Mutating a minibinder against a plant acetyltransferase

The target was a glucosamine 6-phosphate N-acetyltransferase-like protein from Aristolochia californica. Its site combined loops and helices, with hydrophobic side chains among charged ones.

Target sequence: MEKEHTETRSTAEESYPIRLLQLSDKDKGFVDLLKQLTLCDSISDVDLAARFEDISAHGDDHIICVIEENHSQKIIAFGILFIEKKIIRNCGKVGRIEDIVVDFSIRGKHLEQKIIRFLSEHAKSVGCYKIIPDDDDEMNKEFYEKCGFKEKGVVMELYFD

Starting binder, a two-helix protein of 63 residues: SERLKRIIRRFKETLKAMQEYLDEIEAKGGLEEDEDRDYYEFLQRTYRRVQRNLREAQEELAQ

Structures and binding outcomes were all computed, and none was measured. Each candidate was made from the incumbent, the best design so far, and compared with it. Mutations always refer to the binder.

1. The first candidate was F11H/M18N/E41R. F11 lay against target L37, T38 and L39, M18 against target F104, and E41 grazed target K146. Predicted binding was weaker, and the starting design remained the incumbent. H11 only hydrogen-bonded to the target T38 backbone, N18 still met F104, and R41 paired with target E142. Lost hydrophobic packing may have outweighed the new polar contacts.

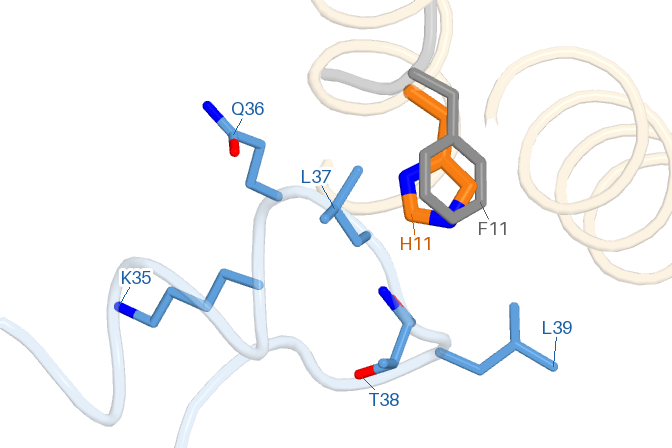
F11H near target L37, T38 and L39, with the old side chain gray, the new one orange and target residues blue. Here and below, any dashes link polar atoms that lie close in one sampled model; the text counts only contacts that most of the models share.

2. T14N changed a threonine resting on target F104. The mutation strengthened the predicted interaction and was carried forward. N14 kept that contact and added a hydrogen bond to the target Q36 backbone, probably because its amide reached farther than the threonine hydroxyl.

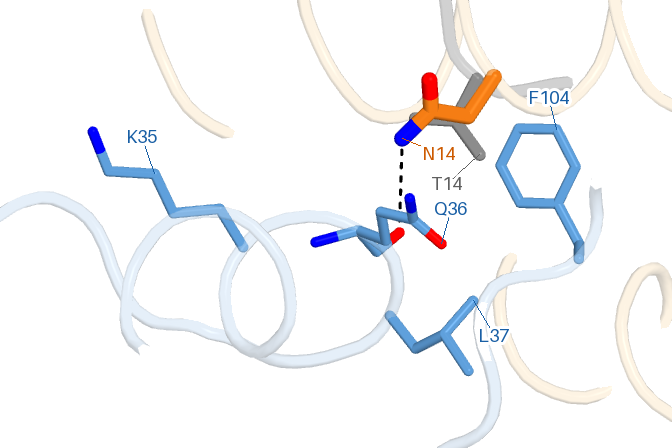
T14N near target Q36 and F104.

3. E35D shortened a residue with no consistent target contact. With this mutation, binding was predicted to be comparable, and the incumbent stayed. D35 hydrogen-bonded to target H110, but a bond at the rim may gain little over bonding to water.

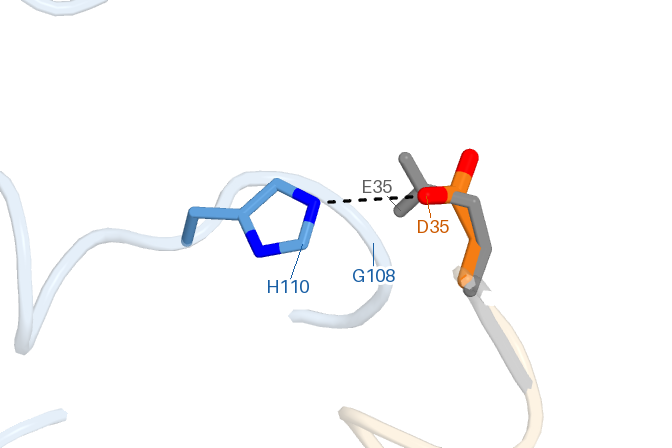
E35D near target G108 and H110.

4. Next came N14G/I25V/R45K. N14 bridged target Q36 and F104, I25 had no regular partner, and R45 paired with target E112 while lying against M139, N140 and F143. The variant performed far worse than the incumbent in prediction. G14 lost the hydrogen bond and scarcely reached F104, while K45 paired with E112 and target D135 but left M139. Lost contacts and glycine's poor helix propensity could both have contributed.

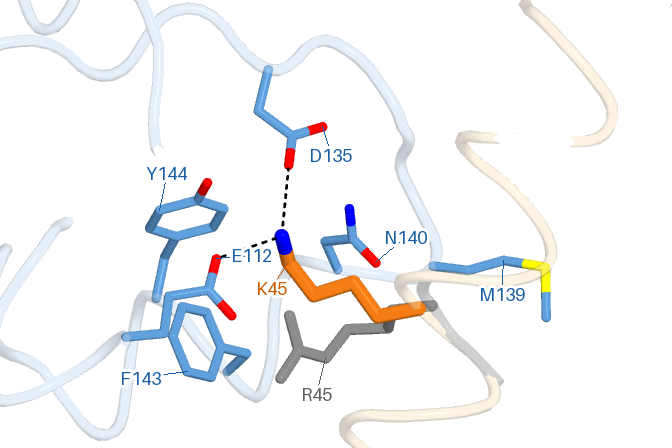
R45K near target E112, D135, M139 and F143.

5. R6F/E24D/R45Q altered residues that formed salt bridges to target D41, R107 and E112, respectively. Predicted affinity declined sharply, and the candidate was dropped. The binder could not be placed reliably, so its contacts offered no explanation, although removing two arginines that faced acidic partners was a plausible cause.

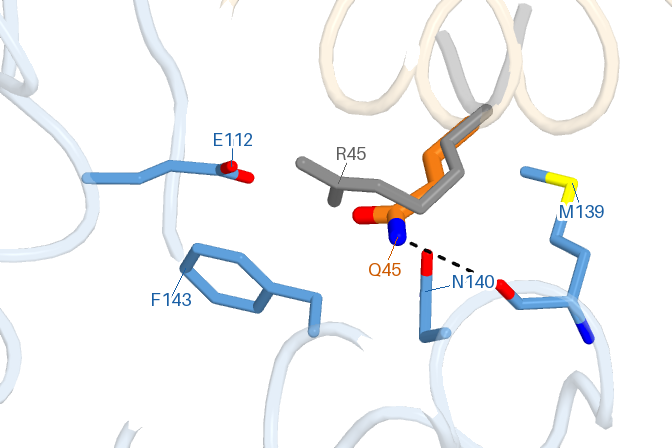
R45Q near target E112, M139, N140 and F143.

6. In E24N/R45W/R48K, the original residues paired with target R107, E112 and D137, respectively. Modelled binding was much weaker, so the incumbent stayed. All those bridges disappeared, though W45 lay against target I100, E112, N140 and F143, and K48 hydrogen-bonded to the target M139 backbone. Aromatic bulk apparently did not compensate for the lost charge pairs.

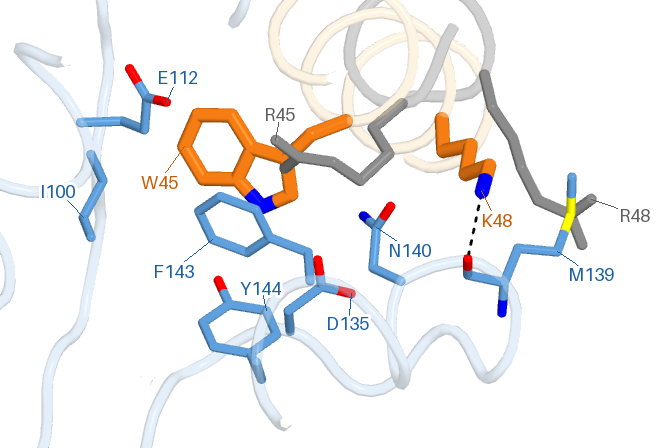
R45W/R48K near target I100, E112, M139 and F143.

7. I7V/R10H/F11V changed the first helix. I7 touched target L39, C40 and D41, R10 touched target K35 and paired with D41, and F11 covered target L37 to L39. These mutations weakened the predicted interaction and were discarded. V7 lost C40, H10 lost the salt bridge, and V11 made no lasting contact. The shorter side chains probably left this loop poorly covered.

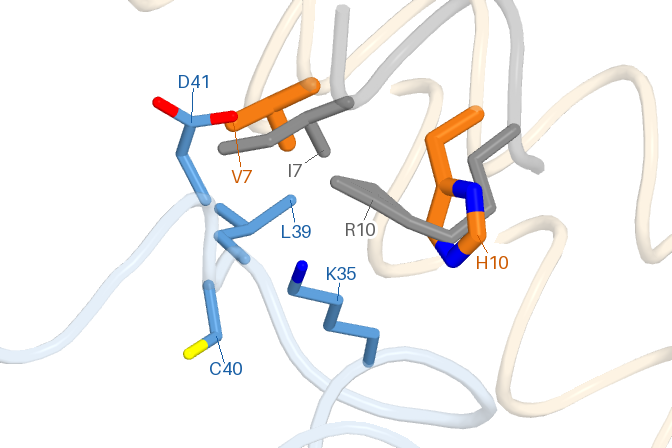
I7V/R10H near target K35, L39, C40 and D41.

8. Y39L replaced a tyrosine that hydrogen-bonded to the target F104 backbone and leaned on target R107. Binding was expected to be poorer, and Y39 was retained. The leucine still met R107 but had no hydroxyl for the bond, and binder L43 lost contact with F104. These losses likely explained the decline.

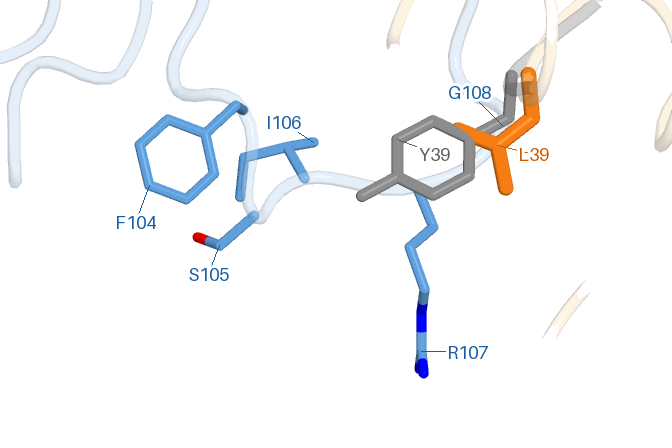
Y39L near target F104 and R107.

9. In R3S/M18I/E41K, R3 had rested on target D41, M18 on target F104, and E41 had brushed target K146. The variant outperformed the incumbent in prediction and replaced it. S3 hydrogen-bonded to D41, I18 kept F104, and K41 paired with target E142 despite the nearby positive K146. Binder T46 and N53 gained target F104 and L39, while binder R49 lost its bridge to target D99. No single mutation could be credited, especially as R41 had also paired with E142 in the weaker first candidate.

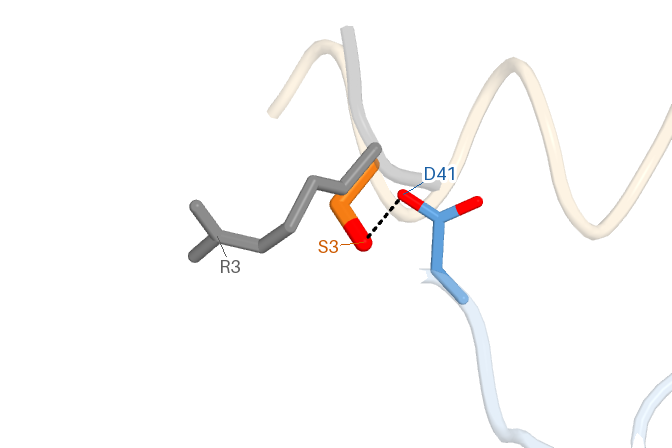
R3S near target D41.

10. R10Y/K28E/F42K followed. R10 paired with target D41 and hydrogen-bonded to the target K35 and C40 backbones, K28 sat near the like-charged target R107, and F42 contacted target V102, F104 and E112. Computed affinity declined steeply, and the incumbent stayed. Y10 merely touched K35, E28 hardly reached R107, and K42 paired with E112 but left V102 and F104. The new bridge probably could not offset the losses at positions 10 and 42.

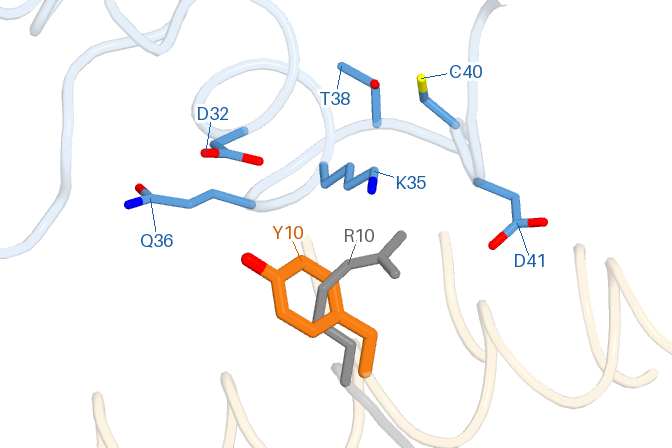
R10Y near target K35, C40 and D41.

11. In E35P/F42I/R49K, E35 had skimmed target G108, F42 had covered target V102, F104 and E112, and R49 had touched target L37 while hydrogen-bonding to the target I100 backbone. Predicted binding was much weaker, and the candidate was dropped. K49 kept the bond and paired with target D99 but left L37, while I42 had no persistent partner. Isoleucine may have lacked the ring's reach, and proline may have distorted the helix.

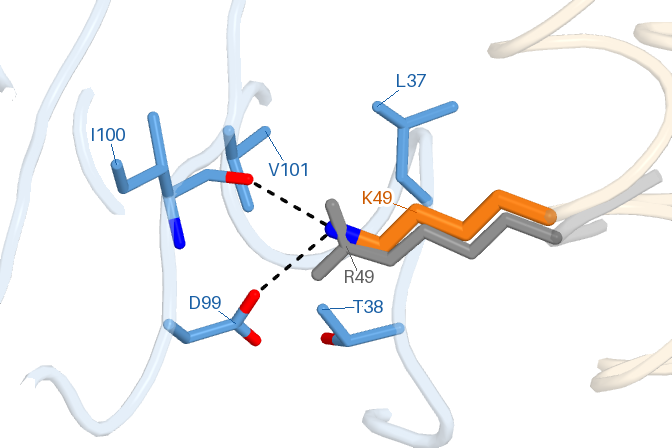
R49K near target L37, D99 and I100.

12. R6K/D36K/R49F changed residues paired with target D41 and R107, along with the arginine spanning target L37 and I100. The mutations greatly weakened the modelled interaction and were discarded. Neither lysine engaged the target, and F49 lay against L37 and target T38 without the I100 hydrogen bond. The lost polar contacts were a likely cause, and R107 may have repelled K36.

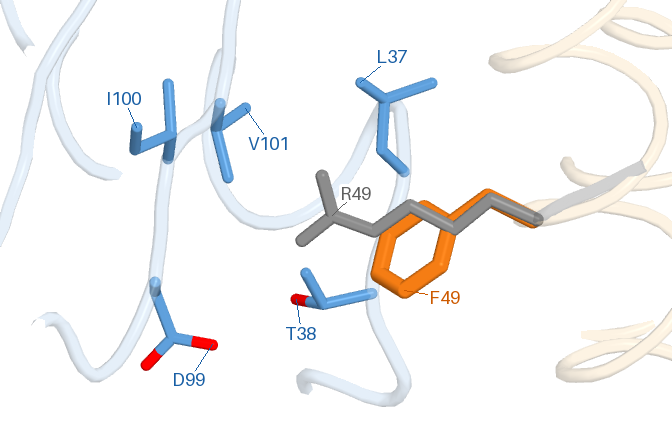
R49F near target L37, T38 and I100.

13. R10F alone replaced the arginine bonded to target K35, C40 and D41. Binding was predicted to be poorer, so R10 stayed. F10 only grazed K35 and D41. This isolated change suggested that the guanidinium group mattered, since a phenyl ring can neither pair with an acid nor donate hydrogen bonds to backbone carbonyls.

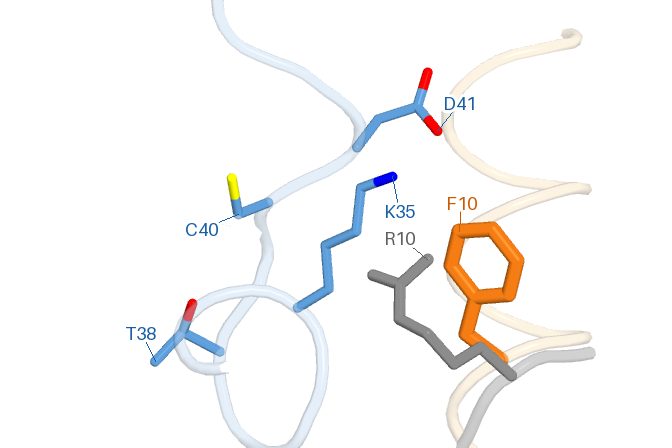
R10F near target K35, C40 and D41.

14. In K41H/R49V/E60V, K41 had paired with target E142, R49 had spanned target L37 and I100, and E60 had brushed target L39. The variant performed worse than the incumbent in prediction and was dropped. H41 and V60 had no regular partners, V49 scarcely reached L37, and binder R52 lost its bridge to target D137. The loss of polar contacts along the second helix was a plausible cause.

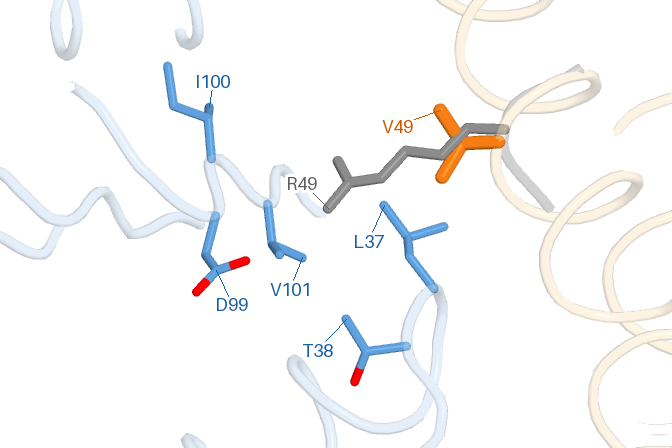
R49V near target L37 and I100.

15. R6K/F11L/A17E altered residues contacting target D41, L37 to L39, and F104, respectively. Predicted affinity declined, and the incumbent stayed. K6 touched D41 without a salt bridge, and binder R10 lost its bridge there too. L11 only skimmed the target, while E17 put a charge against F104. Any of these could have contributed.

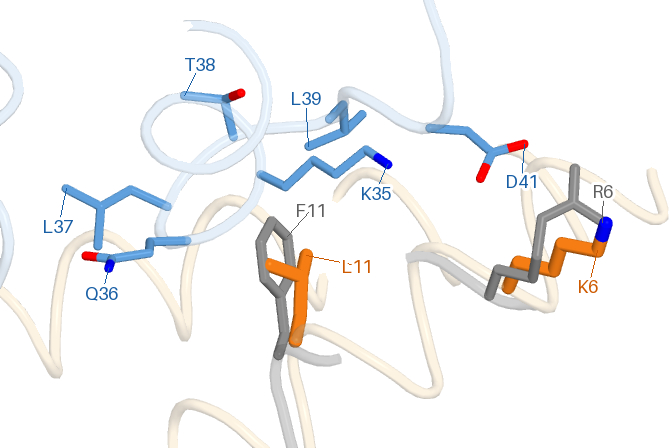
F11L/R6K near target L37, T38, L39 and D41.

16. In L22M/D36E/E56I, L22 had no consistent partner, D36 paired with target R107, and E56 grazed target Y159. Predicted binding was stronger, and the candidate became the incumbent. M22 stayed off the target, E36 kept the bridge, and I56 lightly touched Y159 and target L39. These contacts did not readily explain the gain.

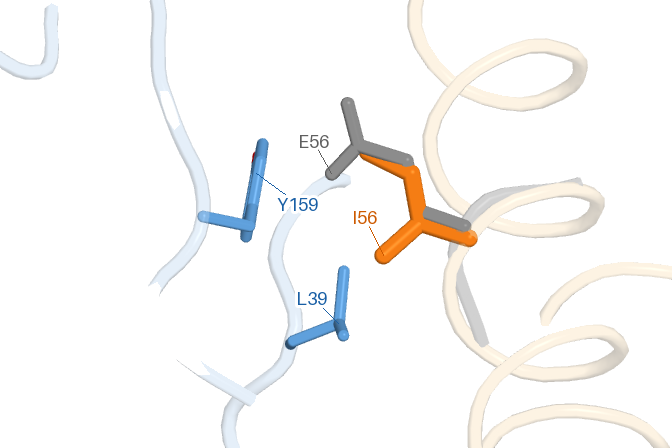
E56I near target L39 and Y159.

The best design carried R3S/T14N/M18I/L22M/E41K/D36E/E56I and was predicted, with a confidently modelled interface, to bind far better than the start.

Final sequence: SESLKRIIRRFKENLKAIQEYMDEIEAKGGLEEDEERDYYKFLQRTYRRVQRNLRIAQEELAQ

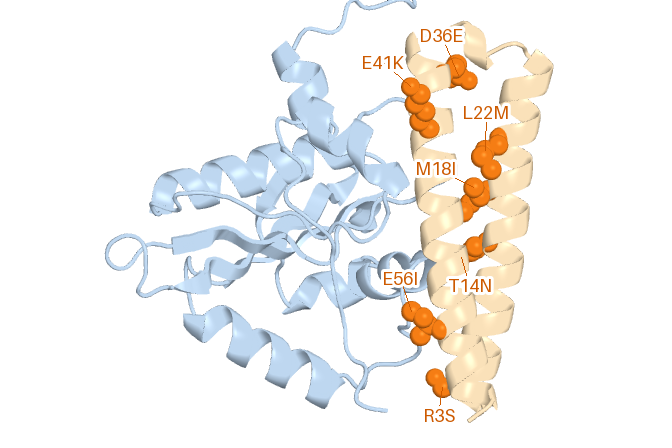
The final complex, with the target pale blue, the binder pale orange and side chains that differ from the start as orange spheres.

The predictions favored hydrophobic cover for target L37, L39, V102 and F104, supplied chiefly by binder I7, F11, I18, Y21 and F42. They also favored side chains that touched the target while hydrogen-bonding to its backbone: binder R10, N14, Y39 and R49. Around these, the preferred design matched charges, with binder R6 and R10 facing target D41, R45 facing E112, R48 and R52 facing the D136–D137 pair, K41 facing E142, and an acid at position 36 facing R107.

Single mutations supported R10, N14 and Y39 directly, whereas the other preferences rested on combined mutations or modelled contacts alone. The predictions argued against giving up the aromatic rings of binder F11 and F42, or replacing the arginines at 6, 10, 45 and 49, even with lysine where that was tried. New polar contacts did not rescue candidates that gave up established ones.